# Mutating a minibinder against a Pleosporineae alpha/beta hydrolase

The surface covered by this binder centres on an exposed, glycine-rich β-strand, with aromatic side chains on the neighbouring strand and a helix alongside. It belongs to an alpha/beta hydrolase fold-3 domain-containing protein from Pleosporineae. All structures and effects on binding described here were predicted by computation, not measured.

Target sequence: MPSPSSDSHIPKAGDRSTLCSSISHFLESHSSLHLGGDEDFHAERRKHLEVFGFHNIPEDKQYAIGRVEFTAVRGPHGMIPVRILYPKSGKAEGENGAWVYFHGGGYTVGSVDEFENGLRQVAEESGVQVCAIDYHLAPEFKFPTQLDEYDTVIDWLQGGGGKARGVHPDRVCGGGDSAGGNMTAAICH

Starting 67-residue minibinder: MEYDKVTIKDEDGSVTIYEYKDEEGESRVKLFIAFNPKGNPNILDEKTEKLLRKIAKILKDFKDEFS

Predicted starting complex, target first:
């Protein structure tokens, strides 16, 4: 089993088990900030979409983007809708980077449509493709469904899905808002 | 498979770098970027734009390092 190596720029990290526990605790804390129980999450979903949905953003407030693709990836828990934002400054085929985005909402609320505008800015200013995941929400799909789906999309981008879209497999990274980013860190084990 | 992890955090979020060795013994690096939104990213107020620009810069630097 290969041991990790360290250099001056990448100090050794902590225990994988400890990291997973810390992330689980953070996710539980974030989930407890959602308003309501089983039935209340449906109302929260509707309200969040009504307030923040992309369709409610005036045209002059919509960040310009090169192209938006709506597609889906076969996953272990069903089809995973993904939205890919292409910057105008795309690179040659096989040379593009990609950022796999995991949105917030405590895994119980939200969709890509409620986060896309800011992701357009990230894509255009960074020059990478942003692949945002419409992951299946809890409680209908229990944790760790969301981790499985995130990992599936990363593999897809590092494989045939990304190749078809001009993505270099070594230039795929992950992340998201604080809840999504913590899940991304857990998946790296 | 064993790996090293480094996380650099501030009030705006974190960057996590994973270094591990593949089956052939070659060092590999994975990068993960998390941020703490100050509001919903669909509403591009000044604070949100600054945060997203910081994220975009990190992503650009990561991409260019492989170019």
């Amino acid at each position: 089993m290969p041991s990790p190596s360290s250099d001056s720029h990448i100090p050794k990290a902590g225990d994988r088990s400890t990291l997973c526990s810390s992330i689980s605790h953070f996710l539980e804390s974030h989930s407890s900030l959602h308003l309501g129980g089983d039935e209340d999450f449906h109302a929260e979903r509707r309200k969040h979409l009504e307030v923040f949905g992309f369709h409610n953003i005036p045209e002059d407030k919509q960040y310009a983007i090169g192209r938006v693709e709506f597609t889906a990836v076969r996953g272990p828990h069903g089809m995973i809708p993904v939205r890919i934002l292409y910057p105008k400054s795309g690179k040659a085929e096989g040379e593009n980077g990609a950022w796999v985005y995991f949105h917030g909402g405590g895994y119980t609320v939200g969709s890509v449509d409620e986060f896309e505008n800011g992701l357009r800015q990230v894509a255009e200013e960074s020059g990478v493709q942003v692949c945002a995941i419409d992951y299946h929400l809890a409680p209908e799909f229990k944790f760790p469904t969301q981790l499985d789906e995130y990992d599936t999309v990363i593999d897809w981008l590092q494989g045939g899905g990304g190749k078809a879209r001009g993505v270099h497999p070594d230039r795929v990274c992950g992340g998201g808002d604080s809840a999504g980013g913590n899940m991304t860190a857990a998946i790296c084990h | 498979m064993e790996y090293d992890k480094v996380t650099i955090k501030d009030e705006d979020g974190s960057v996590t770098i994973y270094e591990y060795k593949d089956e052939e013994g070659e060092s590999r690096v994975k990068l993960f970027i998390a941020f703490n939104p100050k509001g919903n990213p669909n509403i591009l107020d000044e604070k949100t734009e600054k945060l997203l620009r910081k994220i975009a810069k990190i992503l650009k630097d990561f991409k260019d390092e492989f170019s």

In the starting model, binder L31, I33 and F35 paired through their backbones with target G174, G176 and S178. The following loop placed binder N42 against the backbone of target D113 to N117, and the binder's helix lay across target W99 and the stretch from Q121 to S126.

Every mutation below was made in the binder, and each variant was compared with the working design, meaning the best up to that point.

## 1. L59I

L59, on the binder's helix, rested against target W99, S126 and V128. With isoleucine, predicted binding was about the same, and the mutation was not kept. I59 retained those partners and added target C173, while binder K63 and D64 lost contacts with target K91. The gains and losses may have offset each other.

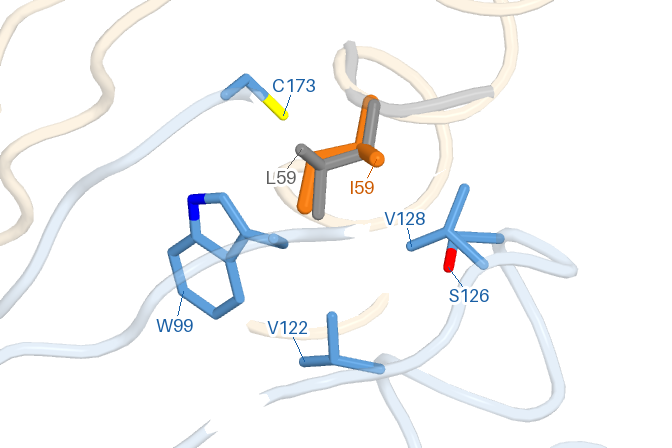
L59I beside target W99, V122, S126, V128 and C173, with the old side chain gray, the new one orange and target residues blue. These views use one predicted model apiece and draw its polar contacts as dashes; the discussion ignores those that don't recur across predictions.

## 2. D64Q

Binder D64 formed a salt bridge with target K91. Neutral glutamine left the modelled interface no better or worse, so aspartate stayed. Q64 had no stable partner, the binder shifted, and its K63 gained a hydrogen bond to the backbone of target G127. The salt bridge appeared dispensable.

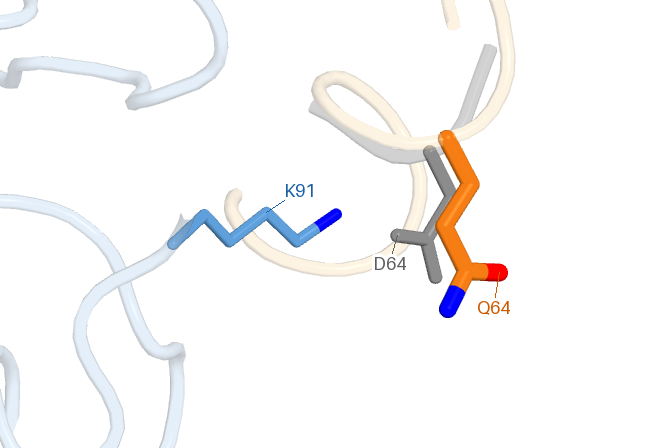
D64Q with target K91.

## 3. E49R

E49 leaned on target Q121 and hydrogen-bonded to it through its own backbone. Reversing the charge made little difference to predicted binding and was not carried forward. R49 lost the packing but kept the hydrogen bond, which needs no particular side chain.

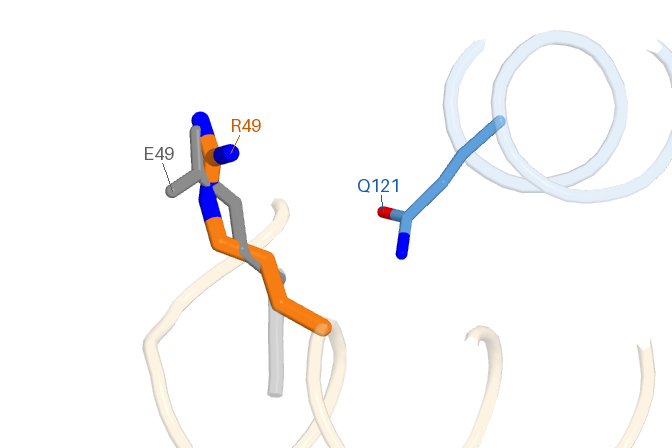
E49R with target Q121.

## 4. N36K

N36, on the binder's pairing strand, only grazed target S178. The lysine variant was predicted to bind about as well and was set aside. K36 found no lasting contact, and despite small rearrangements at binder F32 and N40, there was probably little at stake here.

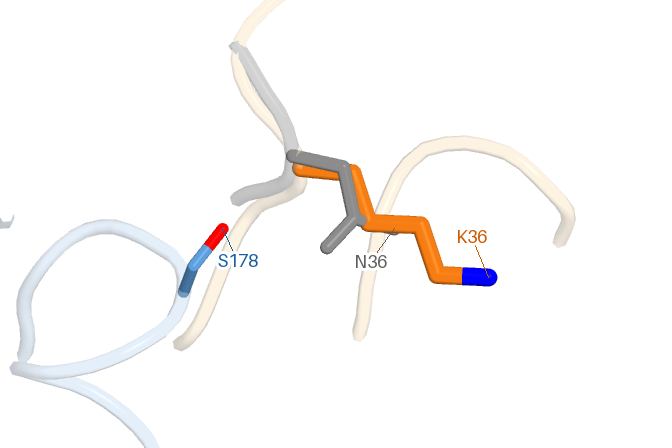
N36K near target S178.

## 5. I17M

I17 sat on the binder's second strand without a persistent target contact. The modelled interface held level with methionine, so isoleucine remained. M17 did not engage the target either, which likely explains the indifference.

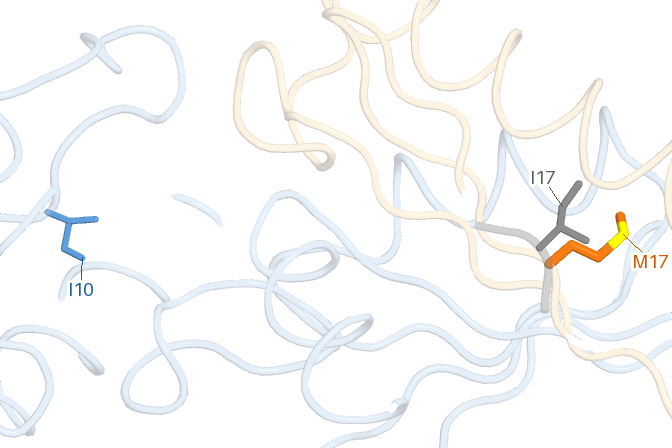
I17M with target I10.

## 6. E2D

E2, at the binder's N-terminal end, had no regular partner on the target. Shortening it to aspartate left predicted binding essentially unchanged. D2 kept the charge and was equally uninvolved, and the starting sequence remained the working design.

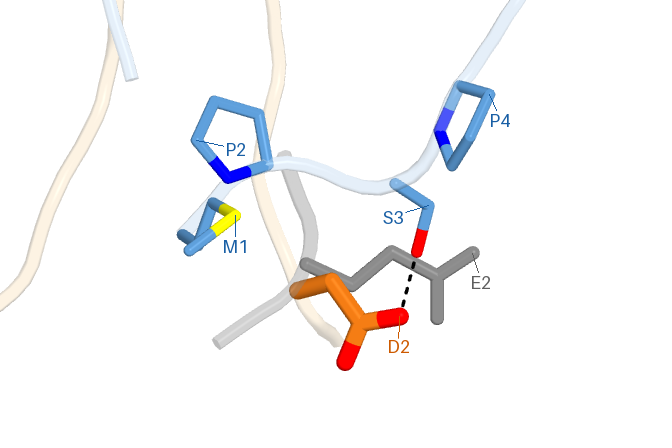
E2D with target M1, P2, S3 and P4.

## 7. P41I/K63R

In the binder's loop, P41 touched target F115 and shared a backbone hydrogen bond with G118. On the helix, K63 lay against target V128 and the like-charged K91, and bonded to the backbone of S126. With both mutations the modelled interface improved, and this variant became the working design.

I41 kept proline's contacts and added packing against target G118 and L119. R63 kept lysine's, including the proximity to K91, and also reached target G97 and the backbone of G127. A branched hydrophobic side chain may fill the loop site better, and arginine's guanidinium can donate hydrogen bonds to several carbonyls. Because the mutations arrived together, neither can be given the credit alone.

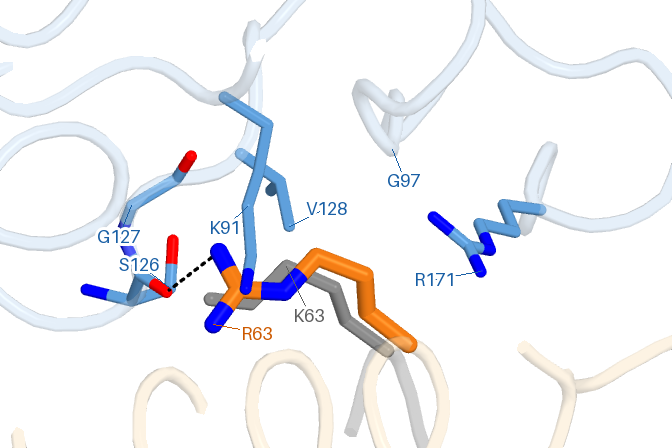
K63R among target K91, G97, S126, G127, V128 and R171.

## 8. T48L

T48, on the binder's helix, made no consistent contact with the target. Leucine had no appreciable effect on predicted binding and was not adopted. L48 also stayed clear of the target, so its added hydrophobic surface presumably went unused, although a few contacts changed elsewhere.

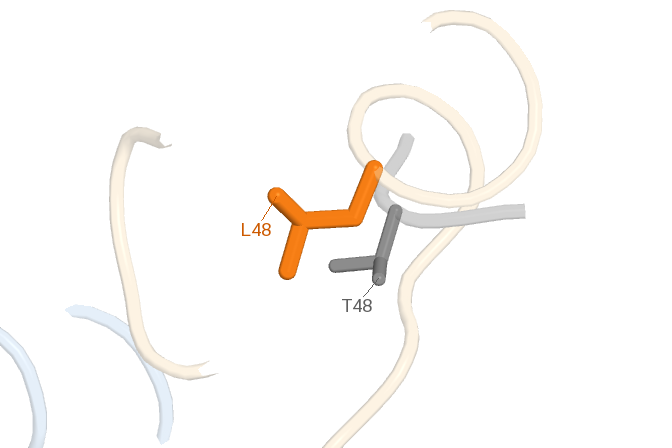
T48L, with no target residue close enough to draw.

## 9. M1I/F32Y

Binder M1 had no stable target contact, whereas F32, on the pairing strand, lay against target Y150 and G174. The double variant was predicted to bind much like the working design and was not retained. I1 just brushed target H9, and Y32 kept G174 but lost Y150, suggesting that this aromatic contact was not critical.

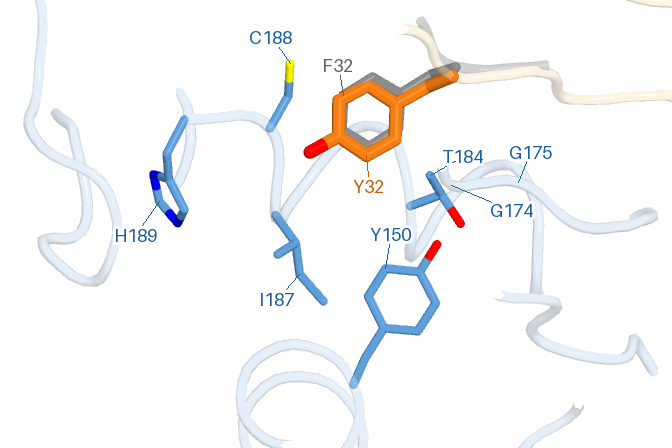
F32Y with target residues including Y150, G174 and T184, the old binder superimposed on the new pose.

## 10. Y3L

In the working design, binder Y3 made only glancing contact with target C188. Replacing it with leucine neither helped nor hurt the modelled interface, and tyrosine stayed. L3 had no steady partner, so the ring had probably contributed little.

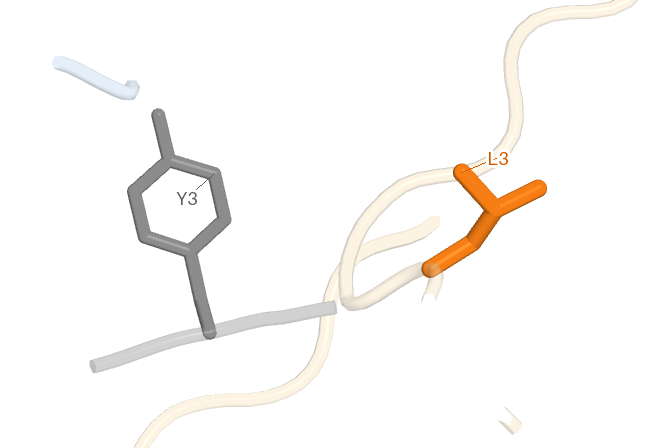
Y3L, with the old binder superimposed on the new pose and no target residue near enough to draw.

## 11. E49I

Binder E49 still had both its packing and its backbone hydrogen bond to target Q121. Predicted binding was about the same with isoleucine, which was not kept. Like arginine, I49 preserved only the hydrogen bond, pointing to the backbone as the useful part of this residue.

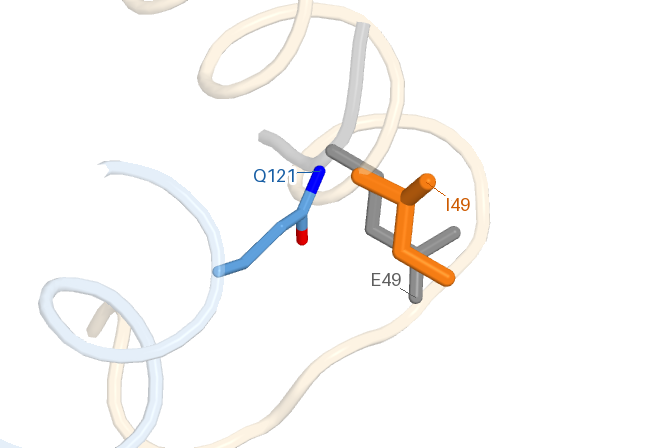
E49I with target Q121.

## 12. F32Y

Here binder F32, lying against target Y150 and G174, became tyrosine on its own. The modelled interface was comparable, and the working design stood. Y32 held on to G174 and traded Y150 for target T184. Its hydroxyl made no hydrogen bond to the target, which may be why it added nothing.

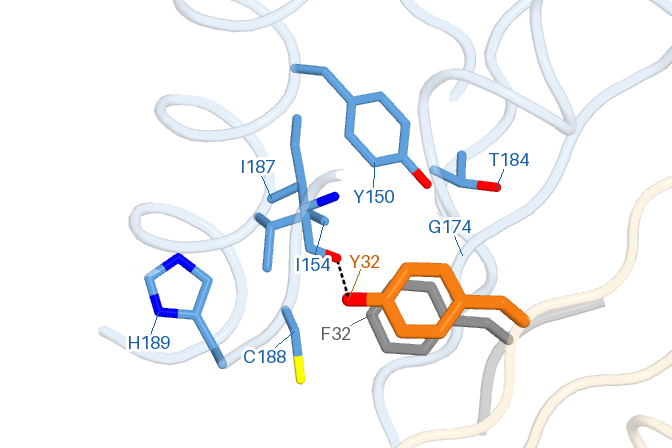
F32Y among target Y150, I154, G174, T184, I187, C188 and H189.

## 13. F32W

The same phenylalanine, with its contacts to target Y150 and G174, was enlarged to tryptophan. Predicted binding barely moved, so F32 remained. W32 kept both partners, added target G175, G181, M183 and T184, and hydrogen-bonded to T184 and the backbone of G181. The contacts do not explain why this richer network brought no gain.

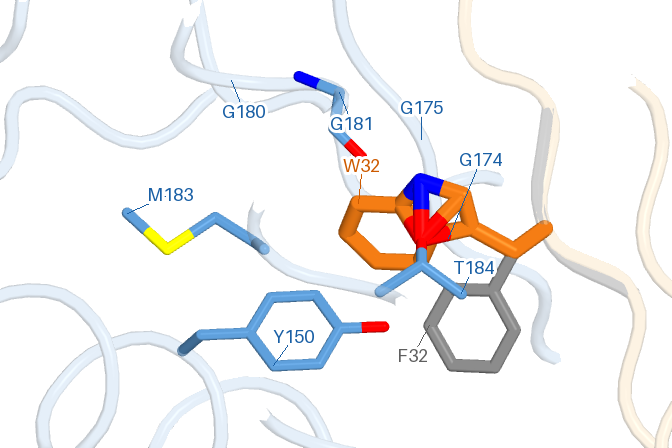
F32W among target Y150, G174, G175, G180, G181, M183 and T184.

## 14. Y3F/L59F

Binder Y3 skimmed target C188, while L59 now nestled against target W99, V128 and C173. With phenylalanine at both positions, the variant was predicted to bind more weakly and was dropped.

F3 still skimmed C188, and F59 exchanged target V128 for V122. Along the helix, binder K60 lost its packing against target S126, and binder R63 lost target G97. A rigid ring may fit poorly where leucine and isoleucine were both accommodated, although a contribution from Y3F cannot be excluded.

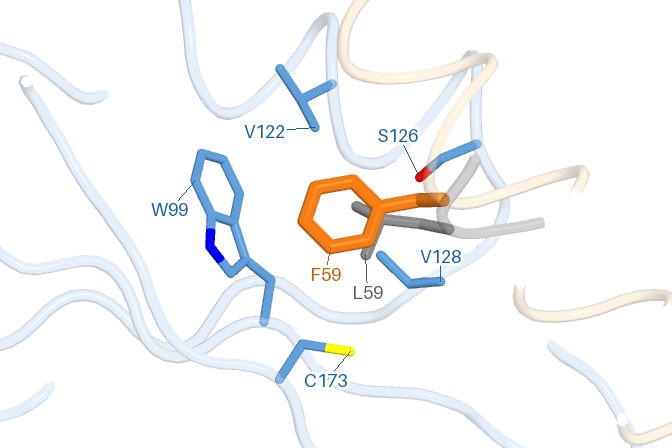
L59F beside target W99, V122, S126, V128 and C173.

## 15. F62W

F62, toward the end of the binder's helix, touched only target C173 in the working design. The tryptophan variant was predicted to bind more tightly and became the new working design.

W62 spread across target R171, V172 and C173. The binder shifted, bringing its V29 onto C173 and moving its L59 from target V128 and C173 to S126. A salt bridge from binder R28 to target D170 was lost. The broad indole probably helped by covering more of the exposed strand, perhaps aided by the new seating.

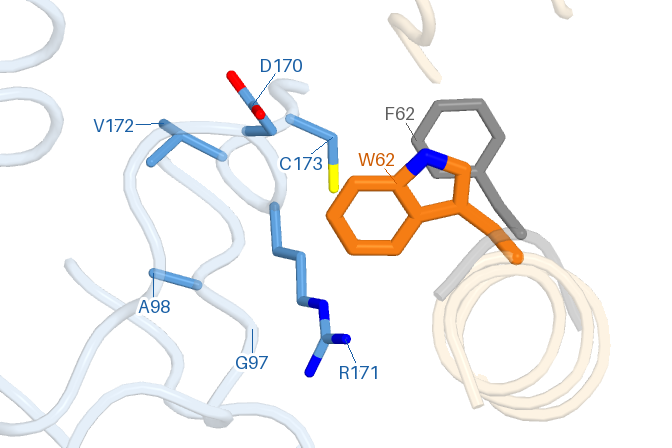
F62W with target G97, A98, D170, R171, V172 and C173.

## 16. S27R

S27 lay in a binder loop with no sustained target contact. With arginine the modelled interface deteriorated, so serine stayed. R27 found no partner either, but the pose changed: binder V29 left target C173, and binder R28 regained its salt bridge to target D170. The effect may have been indirect, through the placement of this loop.

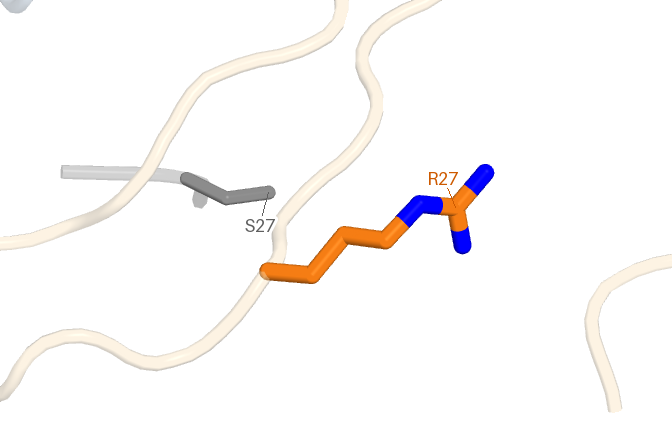
S27R, with the old binder superimposed on the new pose and no target residue within drawing distance.

## 17. I41L

Binder I41 fitted against target F115, G118 and L119. Its isomer leucine gave about the same predicted binding and was not taken up. In a shifted pose, L41 packed only against F115 but preserved the backbone hydrogen bond to G118. Isoleucine's extra packing therefore seemed inessential in this background.

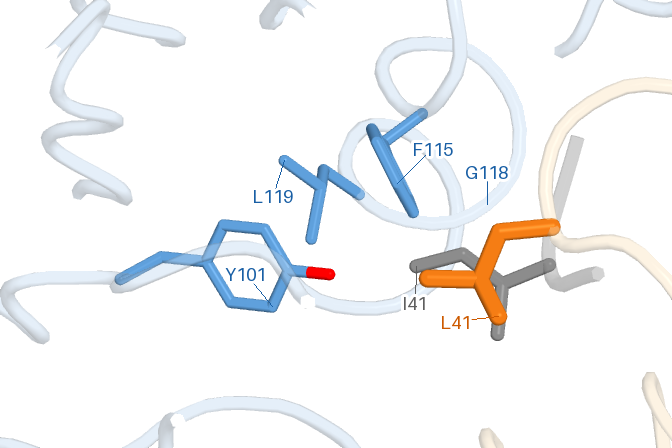
I41L among target Y101, F115, G118 and L119.

## 18. K30E

K30, just before the binder's pairing strand, had no enduring contact with the target. The charge reversal was predicted to bind more weakly and was discarded. E30 made no stable contact, but the binder moved, and its V29 again lost target C173 as its R28 paired with target D170. The resemblance to S27R suggests a loop sensitive to disturbance, though no direct contact explains the result.

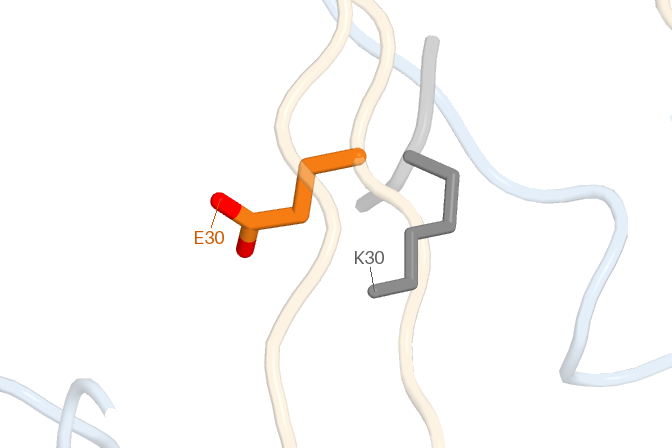
K30E, with no target residue close enough to draw.

## The best design and what the target favors

The best design was P41I/F62W/K63R, predicted to bind far more tightly than the starting minibinder.

Final sequence: MEYDKVTIKDEDGSVTIYEYKDEEGESRVKLFIAFNPKGNINILDEKTEKLLRKIAKILKDWRDEFS

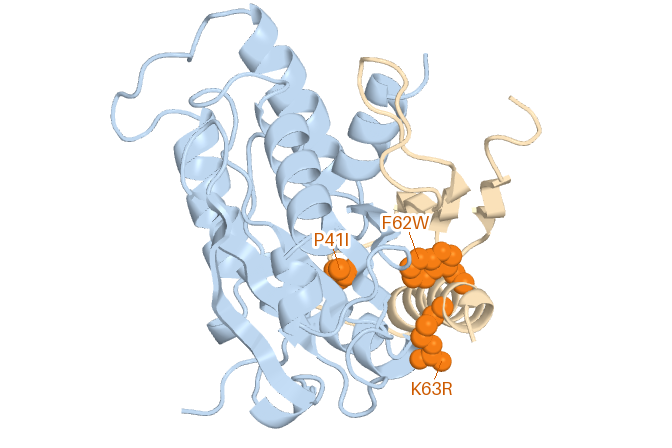
The final complex, with the target pale blue, the binder pale orange and the side chains of P41I/F62W/K63R as orange spheres.

The predictions favor a binder that pairs with the target's exposed strand and covers the adjacent hydrophobic surface. Binder L31, I33 and F35 supplied the pairing, with F35 against target W99 and Y101. Binder N42 anchored the loop with hydrogen bonds, L52 covered target V122, and R53 formed a salt bridge with target E125. These contacts persisted, though no mutation tested them.

Among the binder positions explored, the models favored tryptophan at 62 and the combination of an aliphatic residue at 41 with arginine at 63. Leucine or isoleucine suited 59, all three aromatics tried served at 32, and 49 tolerated quite different side chains.

The predictions argue against S27R and K30E, in the loop that holds binder V29 against target C173, and against phenylalanine at 59, at least alongside Y3F. They also caution against choosing by contacts alone, since neither the extra hydrogen bonds of W32 nor regained salt bridges ensured a better modelled interface.